Designing a minibinder against an Oscillospiraceae DUF1273 protein

The starting design is a 65-residue minibinder whose two helices lie across a DUF1273 domain-containing protein from Oscillospiraceae. All structures and binding effects described here come from computation, and none is measured at the bench.

Target: MYKFFLDITIKTGYNMLTTISKGREIMKCGFIGHRDSVGIEREIYVCISELMKKGVNEFYSGGMGNFDKMCERTVKKLNGKIIFVPYNTKQVKLIDKLWYDDIVYPFSNKEYSKYDIPNRNKWLVDNSDVLICHVYKNGGAKNTLIYAEKKNKKIFYI

Starting binder: SEEEKERLKKEAFEAAVKKNAELIKEMQRKFREGDSEAAYKEWKRAKDKLLEETYKKLAEIEKLN

The predicted pose of the binder on its target:
């Protein structure tokens, strides 16, 4: 028992004995990682499968890079739901809408801004109950992770 | 006794959880202050060492009479 929980806790940075609950609302998990992330599929699988056992079945993805795609493939393999969170209408036009189970729009205006991606990332963090991150260098993913930490979000570090 | 072994295993697990939380906090601090790649690599090494040391401790507890 403790060996299994220890392995999960250390590898994901999250104590699997901690209760994750949001009452009757469906809990959401978001993804934070680099566009060039590779080789982390096993850790992703462990995190997502354990979260789904605790009732987390809906996952937010920004759809921008390889970390997001590895997570999306894993969620679909495990019969979870992936929800696309675009940063503007230009991104919406470029994605395969059939891949995602839903789309949630974090913006209300038609004007494009240099803040579109940062604003989407903040929305994703704000609306996620837990997050999985693979962040190992500077860039947008690091900025998003720092924001999530500042907001005291529950984060799995892999 | 088996009760004593279970108590010791629980203590070792809880100590590892606390140490892991400290490693994450240290990585977060270094990540904000400096070289993110170095901080990540240090954290991965320390995490692996913590896991190994804790497994060894649990095995030693299991062997107690």
């Amino acid at each position: 028992m403790y060996k299994f929980f220890l392995d999960i806790t250390i590898k994901t940075g999250y104590n699997m004995l901690t209760t994750i609950s949001k009452g009757r609302e469906i809990m959401k998990c978001g993804f934070i990682g680099h566009r060039d992330s590779v080789g982390i599929e096993r850790e992703i699988y462990v995190c997502i499968s354990e979260l789904m056992k605790k009732g987390v079945n809906e996952f937010y993805s920004g759809g921008m890079g390889n970390f997001d795609k590895m997570c999306e493939r894993t969620v679909k393999k495990l019969n979870g739901k992936i929800i696309f969170v675009p940063y503007n209408t230009k991104q919406v036009k470029l994605i395969d809408k059939l891949w995602y189970d839903d789309i949630v729009y974090p913006f209300s205006n038609k004007e494009y801004s240099k803040y579109d991606i940062p604003n989407r990332n903040k929305w994703l963090v704000d609306n996620s109950d837990v997050l999985i991150c693979h962040v190992y260098k500077n860039g947008g993913a690091k900025n998003t992770l720092i924001y999530a930490e500042k907001k005291n979000k529950k984060i799995f570090y892999i | 006794s088996e009760e004593e072994k279970e108590r010791l295993k629980k203590e070792a697990f809880e100590a590892a959880v606390k140490k892991n939380a400290e490693l994450i906090k240290e990585m977060q601090r270094k990540f904000r202050e400096g070289d993110s790649e170095a901080a990540y690599k240090e954290w991965k090494r320390a995490k692996d060492k913590l896991l190994e040391e804790t497994y060894k401790k649990l095995a030693e507890i299991e062997k107690l009479n």

The binder's Phe13, Leu51 and Tyr55 cover the target's N-terminal helix around Leu6. Its Tyr40 and Trp43 meet the target's C-terminal end, while its Gln28, Phe31 and Arg32 face the target helix bearing Lys142 and Glu149. Each round changes the parent sequence, meaning the best binder so far.

What does F31P/L50M/L51H/T54S do? It is predicted to bind far worse, and no reliable complex emerges. Proline may distort the first helix, while the other changes alter second-helix residues that cover the target's Leu6 and Ile10. Their effects cannot be separated.

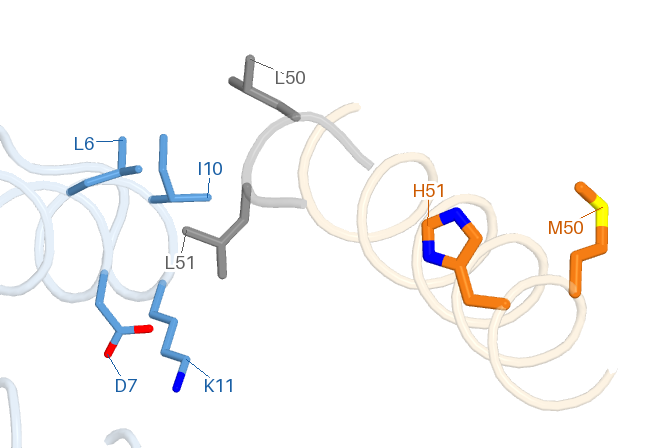
L51H and L50M are laid onto the parent's pose near target Leu6 and Ile10, with old side chains gray, new ones orange and target residues blue. Each close-up shows one of several predicted models, with close polar atoms joined by dashes; the text counts only contacts that most of the models share.

How about F31E alone? This is expected to hurt badly. Phenylalanine rests against the target's Val135, Tyr136 and Lys142, whereas the glutamate variant finds no convincing placement. Lost packing and a negative charge near the target's Glu149 are plausible causes.

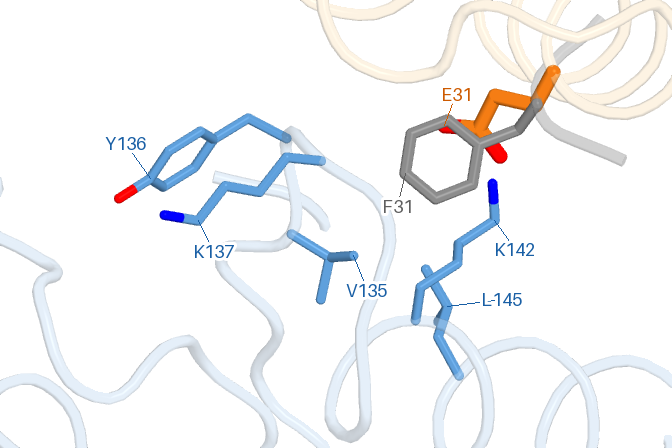
F31E is shown with target Val135, Tyr136 and Lys142.

And the opposite charge, F31R? It is predicted to improve binding and is carried forward. Arginine still leans on the target's Lys142 and adds a salt bridge to its Glu149. That pairing apparently outweighs contacts lost here and at binder Asn20, Ile24 and Leu50.

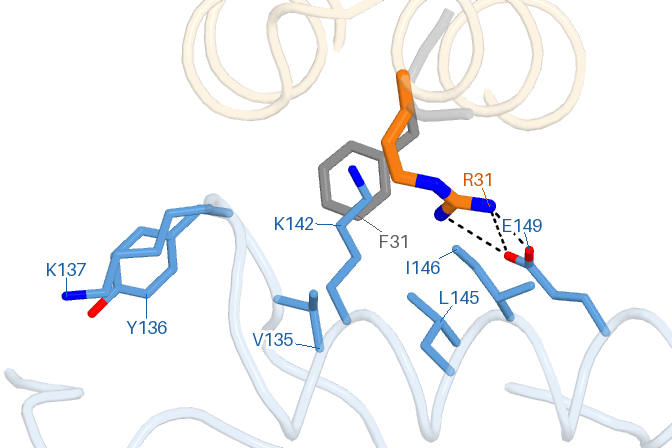
F31R is shown with target Lys142 and Glu149.

What follows from R31A/K44R/K47G/L58F? The variant scores far below the parent sequence and has no dependable pose. Alanine cannot keep the new salt bridge, and glycine removes a lysine that reaches the target's Ile10 and Lys11, perhaps also loosening the second helix. Any of the four changes could contribute.

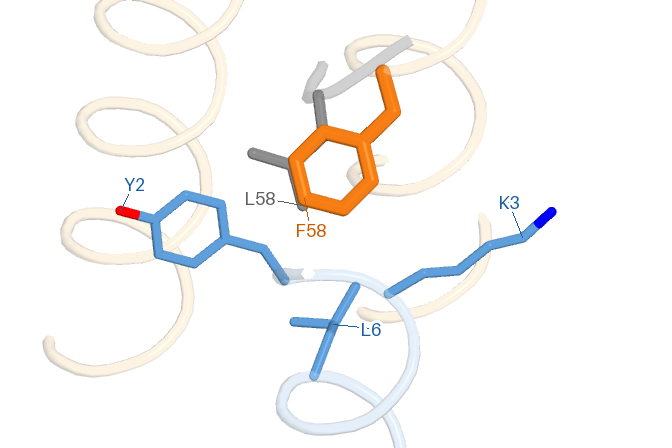
L58F appears beside target Tyr2, Lys3 and Leu6.

How does Q28L, late in the first helix, fare? It is predicted to impair binding. Glutamine hydrogen bonds to the target's Glu149 and Tyr157, while leucine here only rests against that tyrosine, which seems too little compensation.

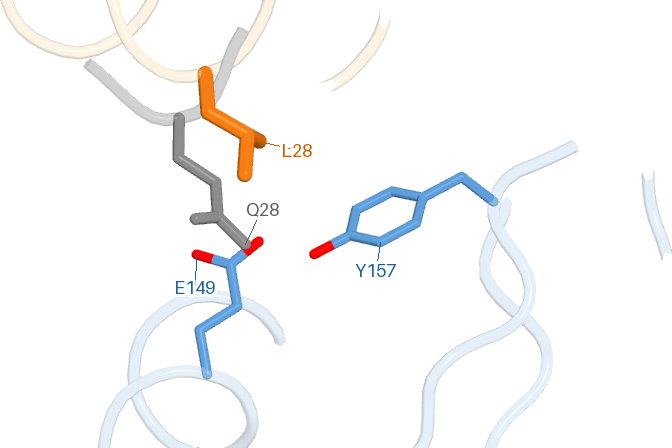
Q28L is shown with target Glu149 and Tyr157.

What about Q28E, which keeps glutamine's shape? This is predicted to be very damaging. The hydrogen bond to the target's Tyr157 survives, but an acid now sits close to its Glu149, so repulsion is the likely cause.

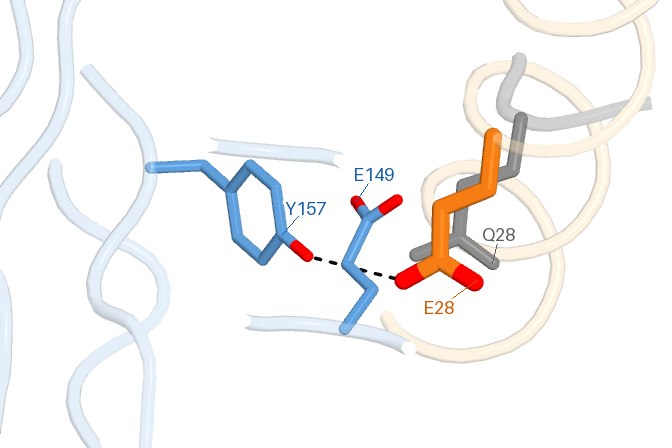
Q28E is shown with target Glu149 and Tyr157.

What does S36Y do at the start of the second helix? It is expected to hurt. Serine hydrogen bonds to the target's Asn138 and Lys142. Tyrosine trades those bonds for broader packing and a bond to the target's Val135 backbone, while binder Tyr40 loses its bond to target His134. The larger ring may unsettle its neighbours.

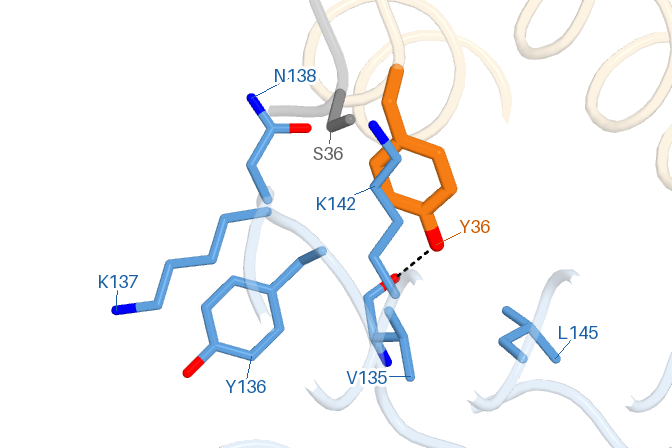
S36Y appears among target Val135, Asn138 and Lys142.

Where does F13Y/N20H/R31M/A38K land? It scores above the parent sequence and replaces it. Binder Tyr13 keeps the ring's contacts with target Phe5 and Leu6, packs more widely, and adds hydrogen bonds to target Thr9 and Asn15. Binder His20 settles against target Ile10. Met31 gives up the salt bridge to target Glu149, but the binder's Arg32 takes it over, and its Lys38 makes no lasting contact. Tyrosine's added hydroxyl is an appealing explanation, though no variant isolates it.

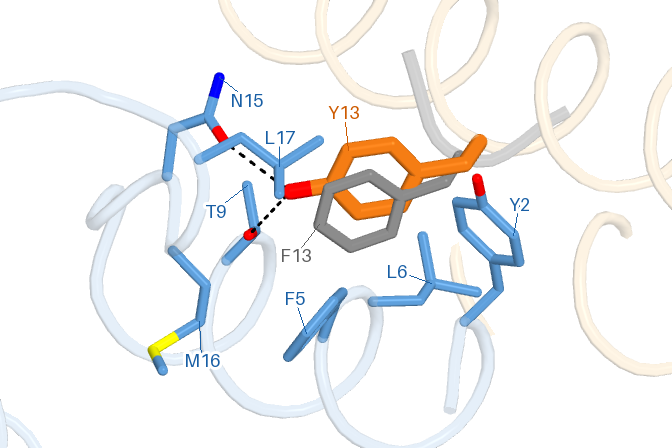
F13Y is shown with target Phe5, Leu6, Thr9 and Asn15.

What happens with Y40K in the second helix? The design is predicted to bind much worse and cannot be placed with confidence. Tyrosine lies along the target's His134, Val135 and Tyr136, hydrogen bonding to that histidine and to the target's Ile158 backbone. A flexible lysine probably cannot supply both the flat surface and those bonds.

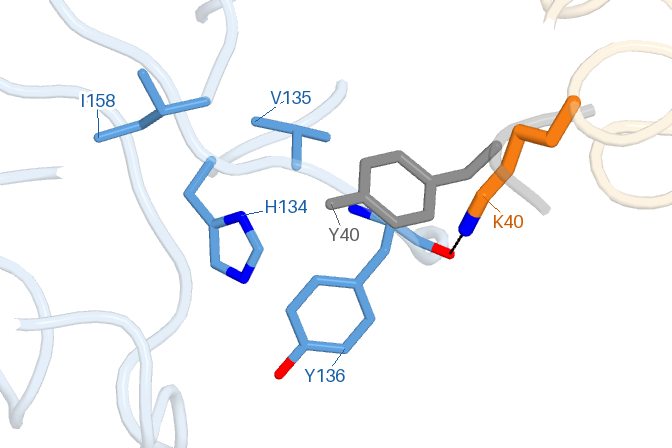
Y40K is shown with target His134, Tyr136 and Ile158.

How does the first helix take K9Q/K10E/Y13R/A16R? The set is expected to hurt severely, leaving no trustworthy pose. It replaces both lysines that touch the target's Tyr2 and brings two arginines toward the largely nonpolar surface around its Leu6. Losing the binder's Tyr13 ring may be part of the cost.

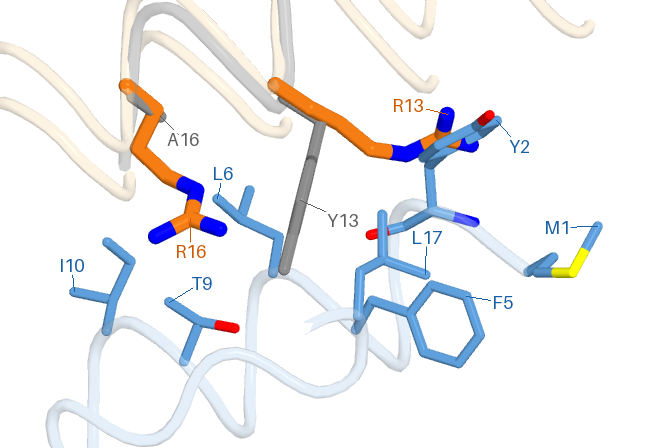
Y13R and A16R are laid onto the parent's pose near target Phe5, Leu6 and Ile10.

What of M31L, one nonpolar side chain for another? It scores below the parent sequence. Both residues hydrogen bond through their backbone to the target's Lys142, so the contacts do not explain the difference.

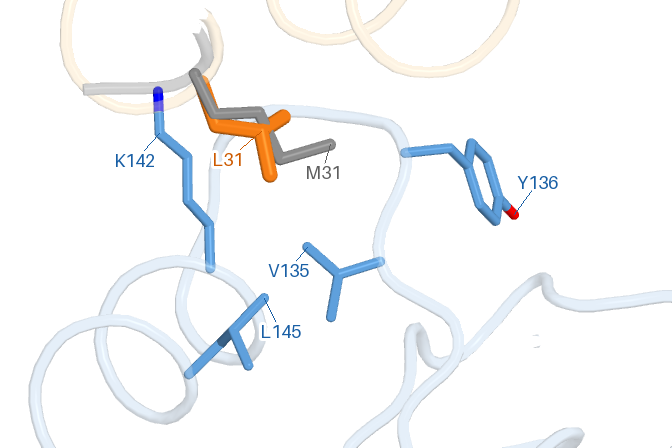
M31L appears beside target Val135, Lys142 and Leu145.

And R32K, one positive side chain for another? Predicted binding is about the same, and the parent sequence stays. Arginine forms a salt bridge with the target's Glu149, which lysine hardly reaches, suggesting that this bridge adds little.

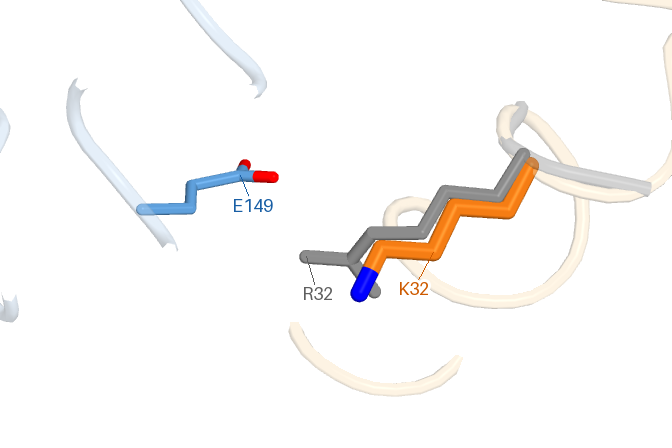
R32K is shown with target Glu149.

What comes of E6M/K9F/Y13Q/I24F? It is predicted to impair binding greatly, and the complex is no longer well defined. The original residues touch the target's Tyr2, the patch around its Phe5, and its Tyr157. The ring at binder position 13 is again removed, but three other changes cloud the inference.

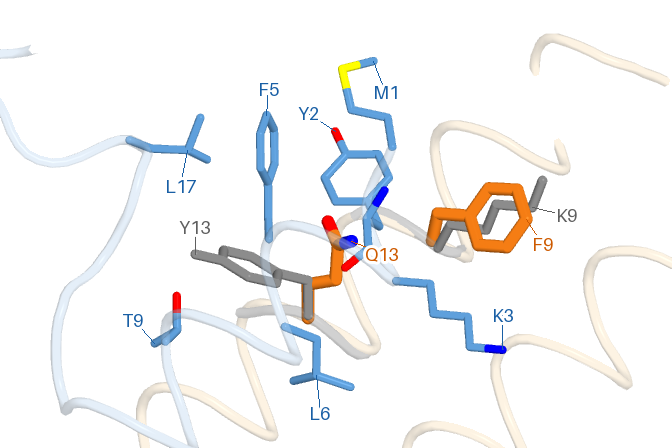
Y13Q and K9F are laid onto the parent's pose near target Tyr2, Phe5 and Leu6.

What does A16F do in the middle of the first helix? It is predicted to be tolerated, without a gain, and is not kept. Alanine only grazes the target's Leu6 and Ile10. Phenylalanine reaches target Gly13, but binder Lys9, Lys10 and Tyr13 lose their packing against target Tyr2, perhaps cancelling the benefit.

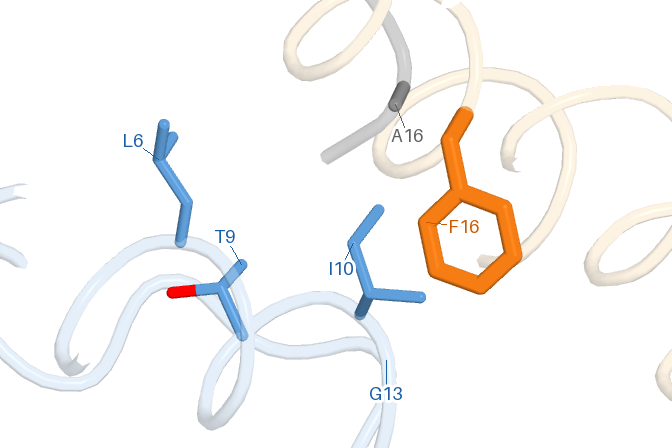
A16F appears with target Leu6, Ile10 and Gly13.

How does Q28L/R32E/L51M/L58V compare? It is predicted to bind worse. Binder Leu28 meets the target's Leu145 and Glu149, but position 32 loses its salt bridge and position 51 its contact with target Leu6. Although binder Val58 gains contact with target Tyr2, binder Tyr13 loses its hydrogen bonds. No single change can be blamed.

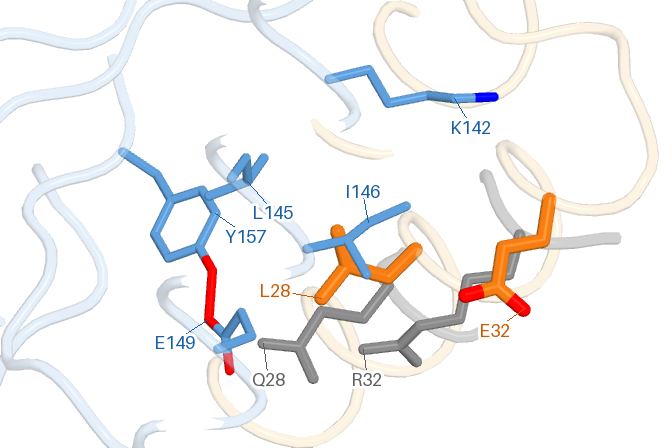
Q28L and R32E are shown with target Leu145, Ile146 and Glu149.

What is the effect of Y55L, late in the second helix? It scores about level with the parent sequence, which is retained. Leucine preserves the packing against the target's Lys3 and Leu6 and drops the hydrogen bond to its Asp7, so that bond appears dispensable.

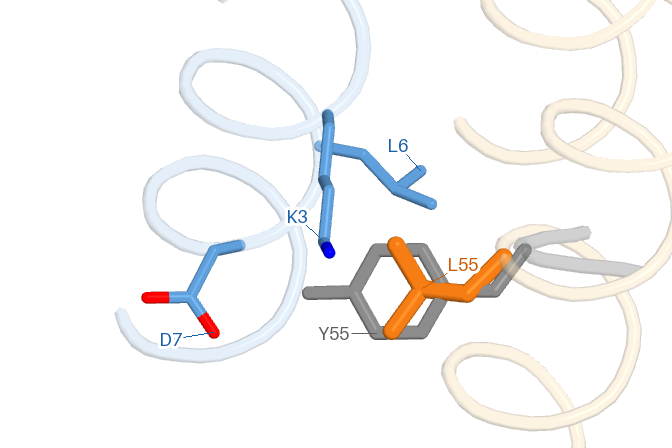
Y55L is shown with target Lys3, Leu6 and Asp7.

And V17A, back in the first helix? It is expected to make little difference and is not adopted. Valine sits against the target's Thr9, which alanine merely brushes, so this contact seems minor.

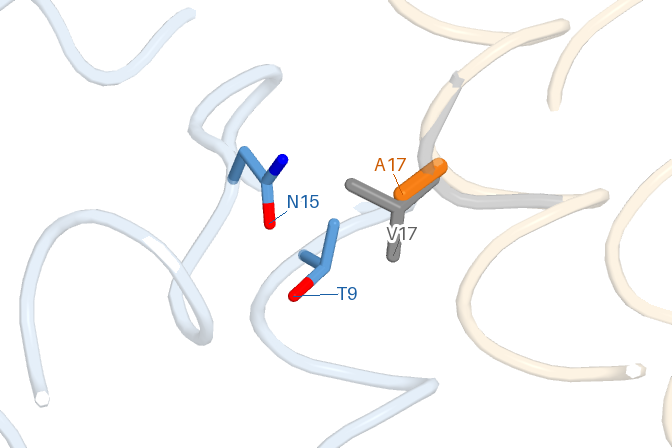
V17A appears beside target Thr9 and Asn15.

What does Q28L do alone in the present parent sequence? Here it is predicted to be advantageous, and it is kept. Leucine gives up glutamine's hydrogen bonds but nestles against the target's Leu145, Glu149 and Tyr157. Binder Met31 gains packing with target Val135 and Lys142, and binder His20 bonds to the target's Ile10 backbone, though binder Ser36 loses a hydrogen bond. The same change scores below its parent when position 31 is arginine, so a neighbouring methionine may let leucine fit more fully, although the two parents also differ elsewhere.

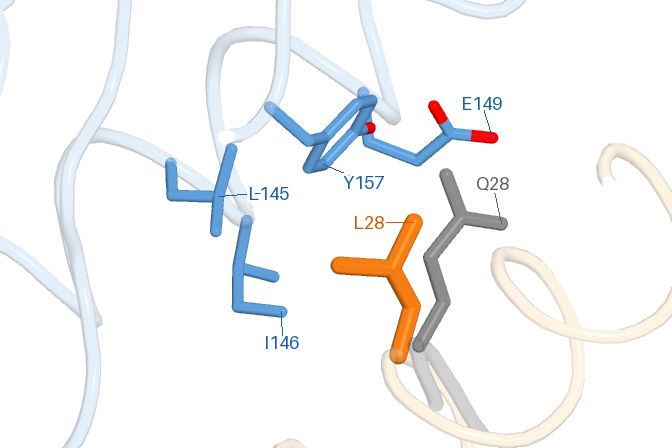
Q28L is shown with target Leu145, Glu149 and Tyr157.

The best design overall thus carries F13Y/N20H/Q28L/F31M/A38K. It is predicted to bind far better than the start, with a confidently modelled interface.

Final binder: SEEEKERLKKEAYEAAVKKHAELIKEMLRKMREGDSEKAYKEWKRAKDKLLEETYKKLAEIEKLN

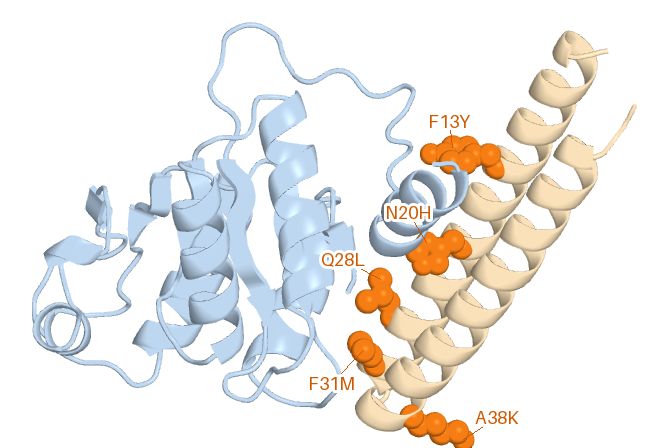
The final complex shows the target in pale blue and the binder in pale orange, with side chains that differ from the start as orange spheres.

What, then, does this target want? The predictions favor two binder tyrosines that both pack and hydrogen bond: Tyr13 at the target's N-terminal helix and Tyr40 beside its His134. Between and around them, binder Ile24, Met27 and Trp43 cover target Tyr157, and binder Leu51 covers target Leu6 and Ile10, though none of these is tested alone. Facing the target's Lys142 to Glu149 stretch, the predictions favor leucine at binder position 28 together with methionine at 31, and a small polar serine at 36. Binder positions 16, 17, 32 and 55 accept the single substitutions tried. The predictions argue against glutamate at 28 or 31, a bulky ring at 36, lysine at 40, and combinations that remove the ring at 13.